# A helical minibinder against a CdiI domain protein

The target is a CdiI immunity protein domain-containing protein from Geodermatophilaceae, possibly just one domain of it.

Target sequence: MALSLIAEVEALLYRHDPVGINFGDNPDEYRPEAESIVARLPRARSVDDVLALVHEEFVYWFDEDIAGPADRYEDIARDVWAAWLARPSSAS

The site comprises a loop from V19 to F23, a helical stretch bearing E29, P32 and E33, and an aromatic patch, Y60, W61 and F62, followed by D63, D65 and I66. The 87-residue binder meets it with its third and fourth helices.

Starting binder: MEEYVEKLKNTDNPKEVFAEIFRDAIREVKEKKGKDKEEAIEELIEYISILLDYYEENKNDPNAGIPELEKFLIFLISLLKSLKRQQ

Computed backbone of the complex, before any changes:
């Protein structure tokens, strides 16, 4: 249902590699993070909401020490927000 | 945990230290996951953090055992996410 959006977020997380686990041969590494982020995107109302939810998901999966500070995720949040806004809509 | 950091700094055979850390992490998770899952997760994160720090500091050193370290990290991170998904 949202599989193409999940795949898109998965790929952008892999490109940005915020926790340093892109080893080149593991392109699905960020799939759980992508799934949980996409599940929360319908409630986001701004890129700032996306920044908060993305950072919260990384802290959930990795704890704060590995996930790092929220500002590490600013470029990710902008890319995720742009992907969300560009998504096909059943109401269009 | 400090002892693993010291071993990694001083070793001529990082692959053996990776294997030791991996075995200890797996044993810890097995011993605790049925009884104290949150503690198992916290300790697994600590093992992963030590290995990630080593990776970032040594990833361009051809003698640091990086391909083997990546395999251990992939497995441990998969295990971490599996434990978290049960929440």
């Amino acid at each position: 249902m949202a599989l193409s959006l999940i795949a898109e977020v998965e790929a952008l997380l892999y490109r940005h590699d915020p926790v340093g686990i892109n080893f080149g041969d593991n392109p699905d590494e960020y799939r759980p993070e992508a799934e949980s982020i996409v599940a929360r995107l319908p409630r986001a109302r701004s890129v700032d909401d996306v920044l908060a939810l993305v950072h919260e998901e990384f802290v959930y999966w990795f704890d704060e020490d590995i996930a790092g500070p929220a500002d590490r995720y600013e470029d990710i949040a902008r890319d995720v927000w742009a992907a969300w806004l560009a998504r096909p809509s059943s109401a269009s | 945990m400090e002892e693993y950091v010291e071993k990694l700094k001083n070793t001529d055979n990082p692959k053996e230290v990776f294997a030791e850390i991996f075995r200890d992490a797996i044993r810890e998770v097995k011993e605790k996951k049925g009884k104290d899952k949150e503690e198992a997760i916290e300790e697994l994160i600590e093992y992963i953090s030590i290995l990630l720090d080593y990776y970032e500091e040594n990833k361009n050193d051809p003698n640091a055992g990086i391909p083997e370290l990546e395999k251990f990290l992939i497995f441990l991170i998969s295990l971490l996410k599996s434990l978290k998904r049960q929440q």

All structures and binding outcomes here are computed, and none comes from an experiment.

## The loop and the acidic edges

The first variant is S49K/I74R. On the binder's third helix, S49 lies against target I66, and on the fourth, I74 lies against target F23. The variant's affinity is estimated to be higher than that of the starting design, and both mutations are kept.

K49 forms a salt bridge with target D65, while R74 retains the F23 contact and hydrogen bonds to the target backbone at G20 and N22. The binder shifts, bringing its I77 against target V19, F62 and I66. These polar anchors may seat the hydrophobic center better, though their contributions cannot be separated.

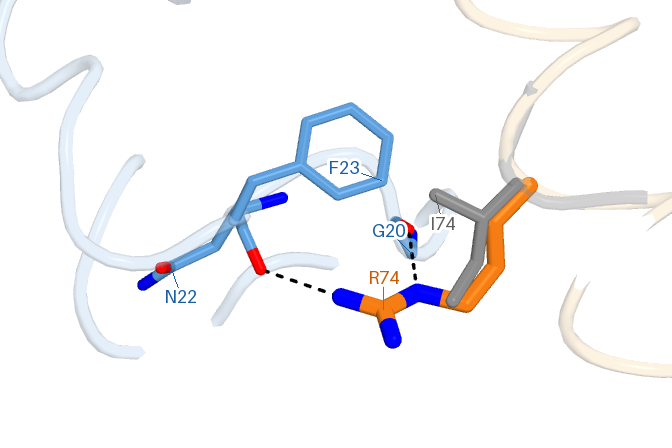
I74R beside target G20, N22 and F23, with the old side chain in gray laid onto the new pose, the new one in orange and the target in blue. Throughout, dashed lines are the polar contacts of just the one model drawn; the discussion ignores those that don't recur across predictions.

Consider I45M/L80I, where binder I45 touches target D63 and binder L80 touches target F62. Relative to the best design so far, predicted affinity is greatly lowered. M45 reaches F62 as well as D63, but I80 has no lasting contact, and in the shifted pose binder R74 loses its backbone hydrogen bonds. Isoleucine, branching nearer the backbone, may reach F62 less readily than leucine.

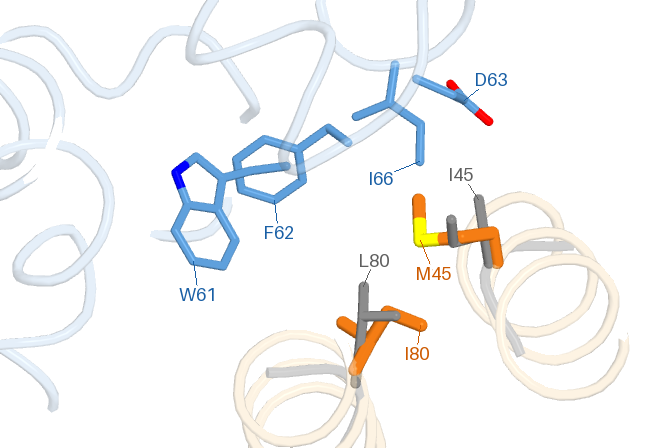
I45M/L80I with target W61, F62, D63 and I66.

In K15E/K33P/K81R, binder K15 on the second helix and K33 in a loop have no steady target partners. Binder K81 forms salt bridges with target E29 and E33, hydrogen bonds to the E29 backbone, and lies along P32, W61 and F62. This combination is predicted to strengthen the interaction, and all three mutations are carried forward.

R81 keeps the same partners, and E15 and P33 stay out of the interface. Arginine's broad, charged head may suit an acidic site lined with aromatic rings, but the contacts do not explain the gain or say which mutation supplies it.

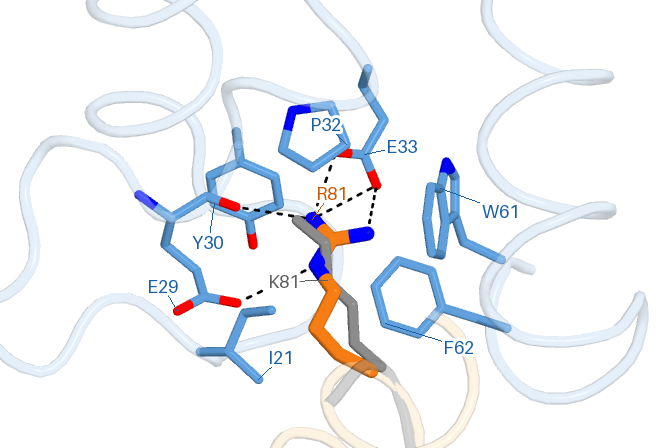
K81R among target E29, P32, E33, W61 and F62.

## The periphery and the hydrophobic center

E42K/E70V replaces glutamates on the binder's third and fourth helices, neither in steady contact with the target. Its affinity is estimated to be far lower than that of the best design so far. The binder can no longer be placed reliably, and direct contacts offer no explanation.

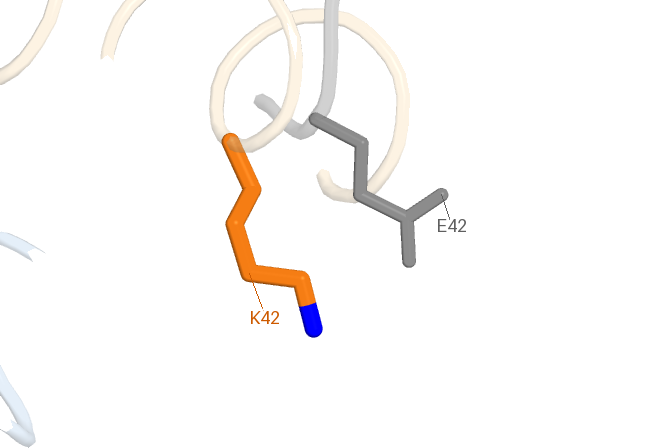
E42K laid onto the earlier pose, with no target residue near enough to draw.

Now take L52N/R74N/I77M. Binder L52 touches target I66, R74 holds the target loop, and I77 nestles among target V19, I21, F62 and I66. Predicted affinity falls sharply, and the docking becomes uncertain. Asparagine is probably too polar at 52 and too short at 74, and methionine may fit the center differently.

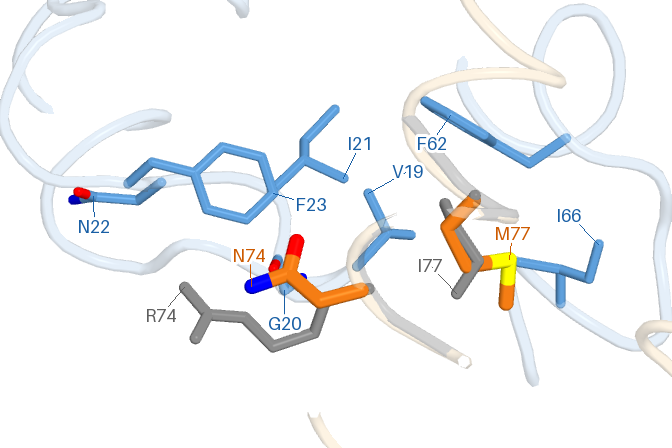
R74N/I77M laid onto the earlier pose, near target V19 to F23, F62 and I66.

I48Q/R74Y changes binder I48, which rests on target I66, and the arginine bonded to target G20 and N22. The pair greatly weakens the modelled interaction. No dependable pose emerges, but tyrosine presumably cannot reproduce arginine's hydrogen bonding, and glutamine would put an amide against a hydrophobic surface.

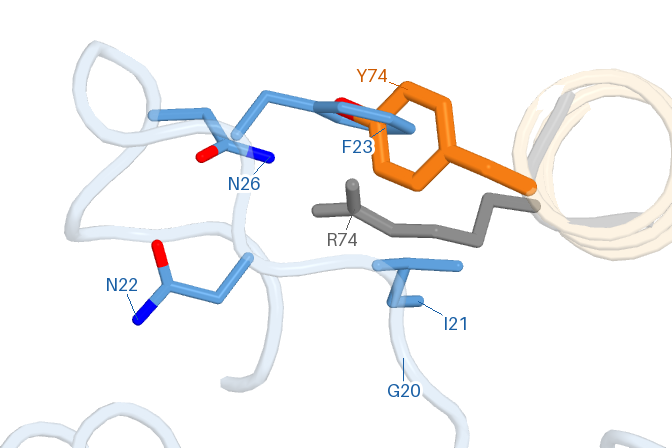
R74Y laid onto the earlier pose, beside target G20 to F23 and N26.

## The aromatic patch and its neighboring glutamates

L80V/K84L/R85W alters the end of the binder's fourth helix. L80 contacts target F62, K84 touches target W61 and hydrogen bonds to the Y60 backbone, and R85 lies against target P32 and W61. Estimated affinity is far below that of the best design so far.

L84 and W85 both meet W61, but V80 only grazes it, and the shifted binder loses its salt bridge to target D65. Leucine cannot make lysine's side-chain hydrogen bond, and hydrophobic contact apparently does not compensate.

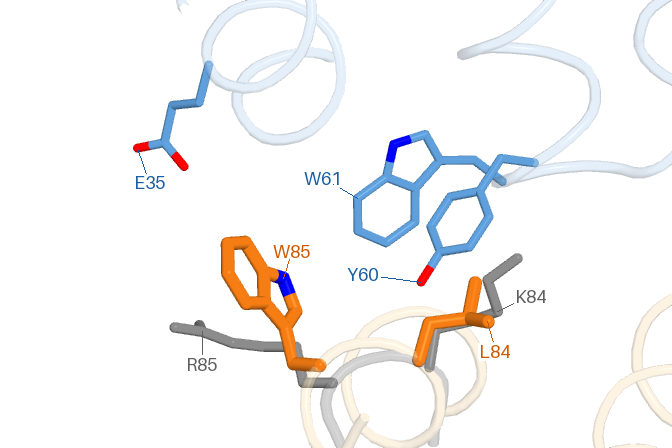
K84L/R85W with target E35, Y60 and W61.

Consider I45V/S78D/K84L, at binder positions that touch target D63, F23 and the Y60–W61 pair, respectively. Computed affinity is greatly lowered. V45 and L84 still find partners, but D78 sits near target E29, and the salt bridge to target D65 is lost. Repulsion between the carboxylates is a plausible contributor.

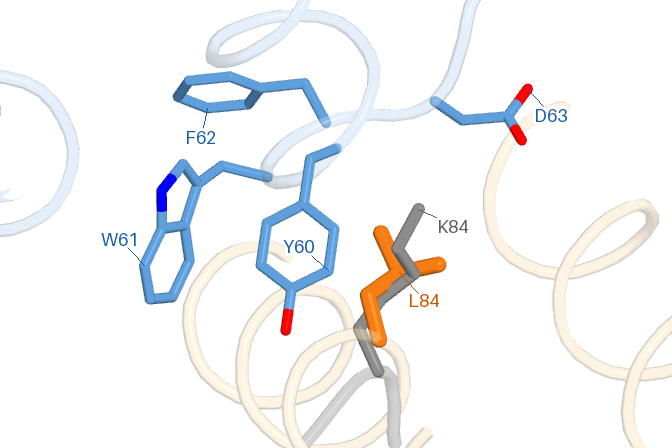
K84L beside target Y60, W61, F62 and D63.

R81A/R85T replaces the binder arginines lying against target P32 and W61, the first of which also pairs with E29 and E33. The change is predicted to weaken the interaction severely, leaving no trustworthy pose. These short side chains probably give up both charge pairing and coverage of the aromatic patch.

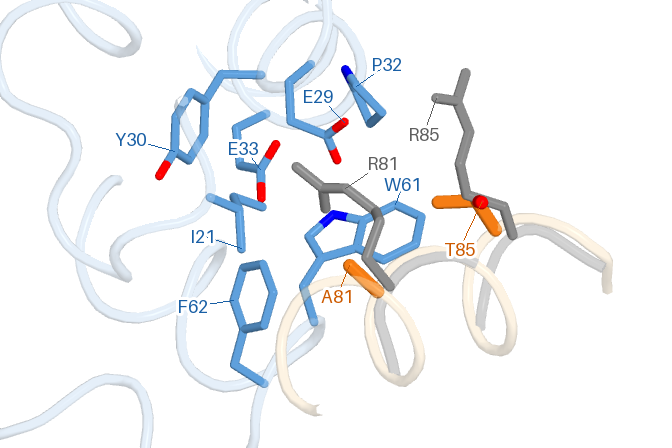
R81A/R85T laid onto the earlier pose, near target E29, P32, E33, W61 and F62.

## Across the middle of the site

K49E/R74Q/R81K changes the binder's links to target D65, the loop backbone and the E29–E33 pair, respectively. Its affinity is estimated to be much lower than that of the best design so far. K81 keeps its salt bridges, but E49 faces the like charge of D65, and Q74 hydrogen bonds to target D25 instead of G20 and N22. Binder I77 also loses much of its packing. Since lysine served at 81 earlier, the other mutations are the likelier causes.

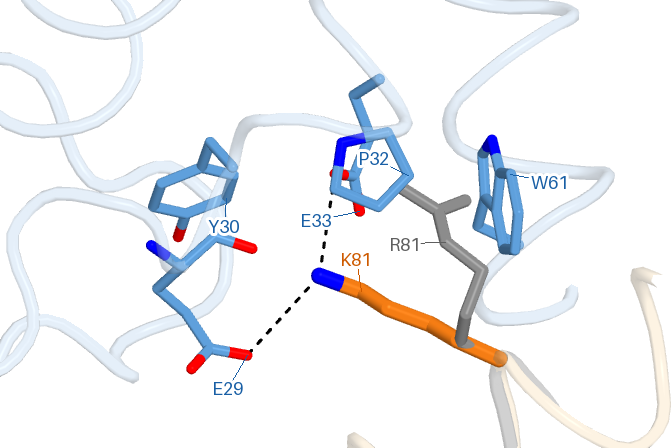
R81K among target E29, Y30, P32, E33 and W61.

Next is K49N/I77M, replacing the binder's partner for target D65 and its central isoleucine, which spans target V19, I21, F62 and I66. Predicted affinity drops steeply. N49 only brushes D65 and I66, M77 retains just I21 and F62, and binder R74 lets go of the loop backbone. Lost charge pairing and a looser central fit may both matter.

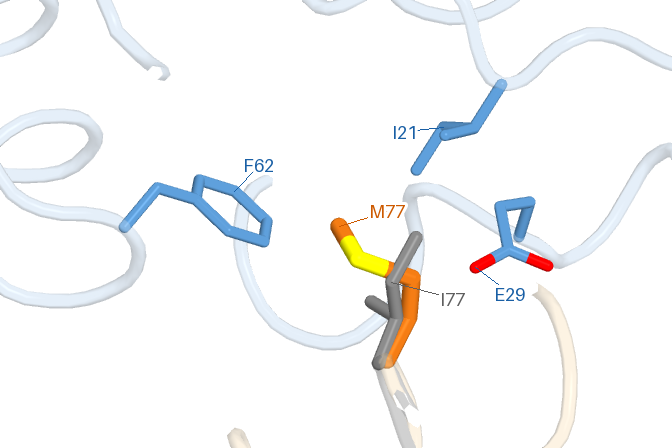
I77M with target I21, E29 and F62.

I77L/L80F changes the same central isoleucine and the binder leucine that shares target F62 with it. This pair greatly weakens the computed interaction. In a shifted pose, L77 meets target I21 and F23, and F80 meets W61, so neither covers F62. Hydrophobicity alone seems insufficient here without a matching shape.

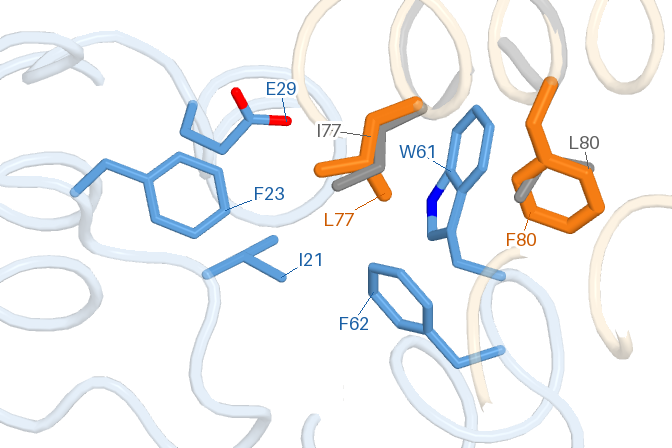
I77L/L80F with target I21, F23, E29, W61 and F62.

## The rim at W61 and I66

K84Q/R85S replaces binder K84, bonded to the target Y60 backbone, and R85, which rests on target P32 and W61. Affinity is estimated to be lower than that of the best design so far. Q84 hydrogen bonds to the Y60 and W61 backbones, while S85 makes only glancing contact. The binder shifts and loses its bonds to target D65, G20 and N22, which may outweigh the local gain.

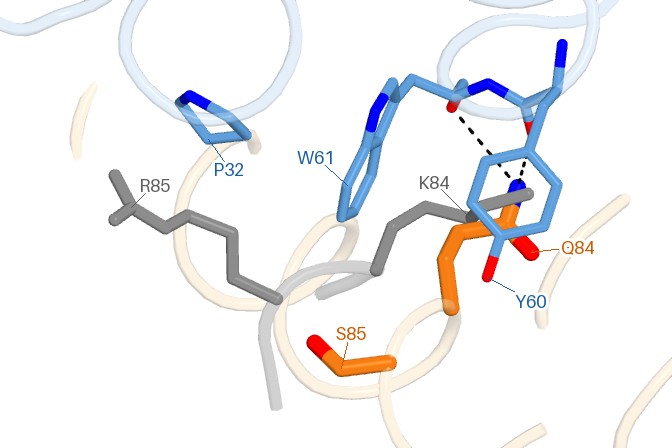
K84Q/R85S beside target P32, Y60 and W61.

Consider I48V/R85E, where binder I48 touches target I66 and binder R85 touches target P32 and W61. Predicted affinity is lowered. V48 still reaches I66, and E85 keeps W61 but not P32. Binder K49 and R74 again lose their polar bonds, suggesting that these depend on a precise seating of the helices.

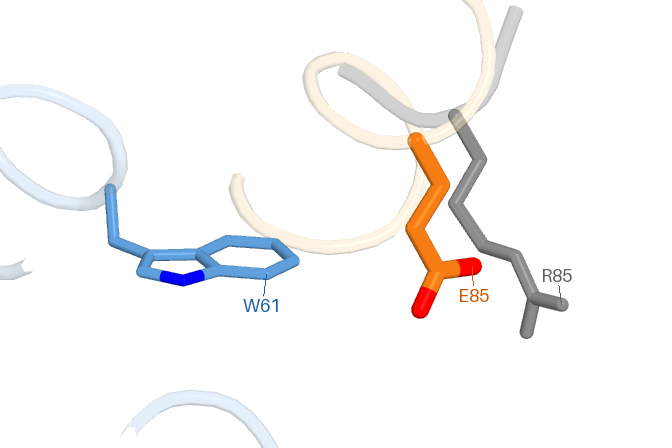
R85E beside target W61.

## The charged contacts and their hydrophobic neighbors

K49V/L52I/R81V changes the binder's partners for target D65, I66 and the E29–E33 pair, respectively. It is expected to weaken the interaction greatly, and the binding geometry is unresolved. Valine cannot form salt bridges, and the added β-branched residues may also destabilize the helices.

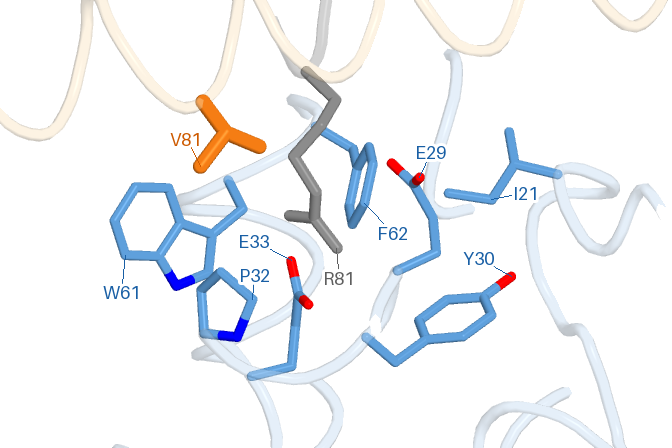
R81V with target E29, P32, E33, W61 and F62.

In R74F/I77A/R85K, the original binder residues hold the target's loop, its hydrophobic center and its P32–W61 rim. Estimated affinity is far lower than that of the best design so far, with no reliable placement. Phenylalanine has no side-chain hydrogen bond donor, and alanine probably leaves the center underfilled.

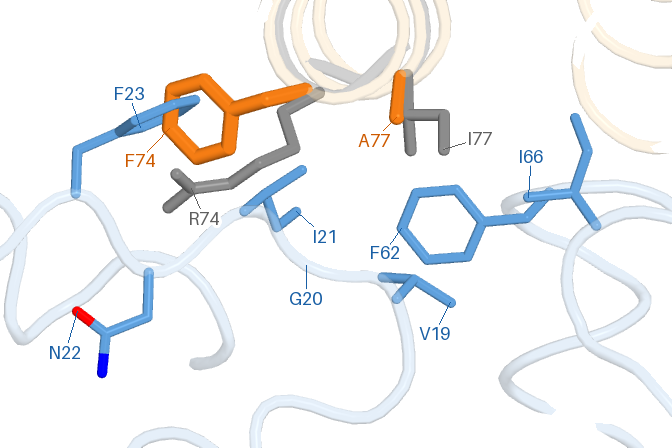
R74F/I77A laid onto the earlier pose, near target V19 to F23, F62 and I66.

## The whole interface

The best design overall is K15E/K33P/S49K/I74R/K81R. It is predicted to bind far better than the starting design, with a confidently modelled interface.

Final binder: MEEYVEKLKNTDNPEEVFAEIFRDAIREVKEKPGKDKEEAIEELIEYIKILLDYYEENKNDPNAGIPELEKFLRFLISLLRSLKRQQ

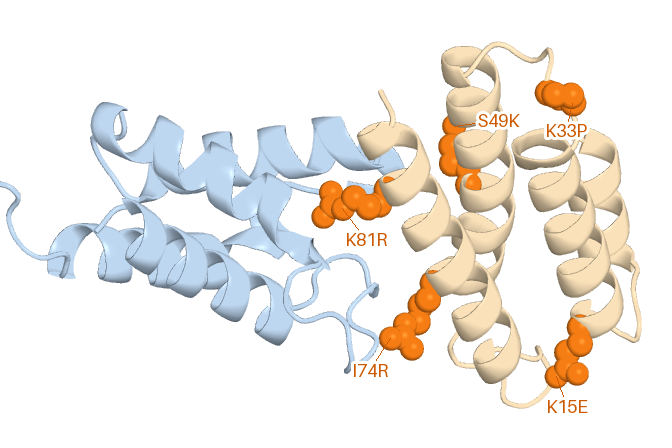
The final complex, with the target in pale blue, the binder in pale orange and side chains that differ from the start as orange spheres.

The predictions favor a closely fitted hydrophobic center flanked by long, positive side chains. In the center, binder I77 spans target V19, I21, F62 and I66, supported by binder L80 on F62 and binder I48 and L52 on I66. Around it, the preferred anchors are lysine at 49 for target D65, arginine at 74 for the target G20 and N22 backbones, and arginine, or perhaps lysine, at 81 for target E29 and E33. Binder I45 against target D63, and binder K84 and R85 against target W61, complete the rim.

The predictions disfavor acidic residues facing target D65 or E29, short or uncharged replacements for the anchors, and reshaping the center, even conservatively. Because mutations always came in groups, these preferences are inferences. A recurring warning is that a new local contact can come with a shift that breaks anchors elsewhere, so each mutation is best judged across the whole interface.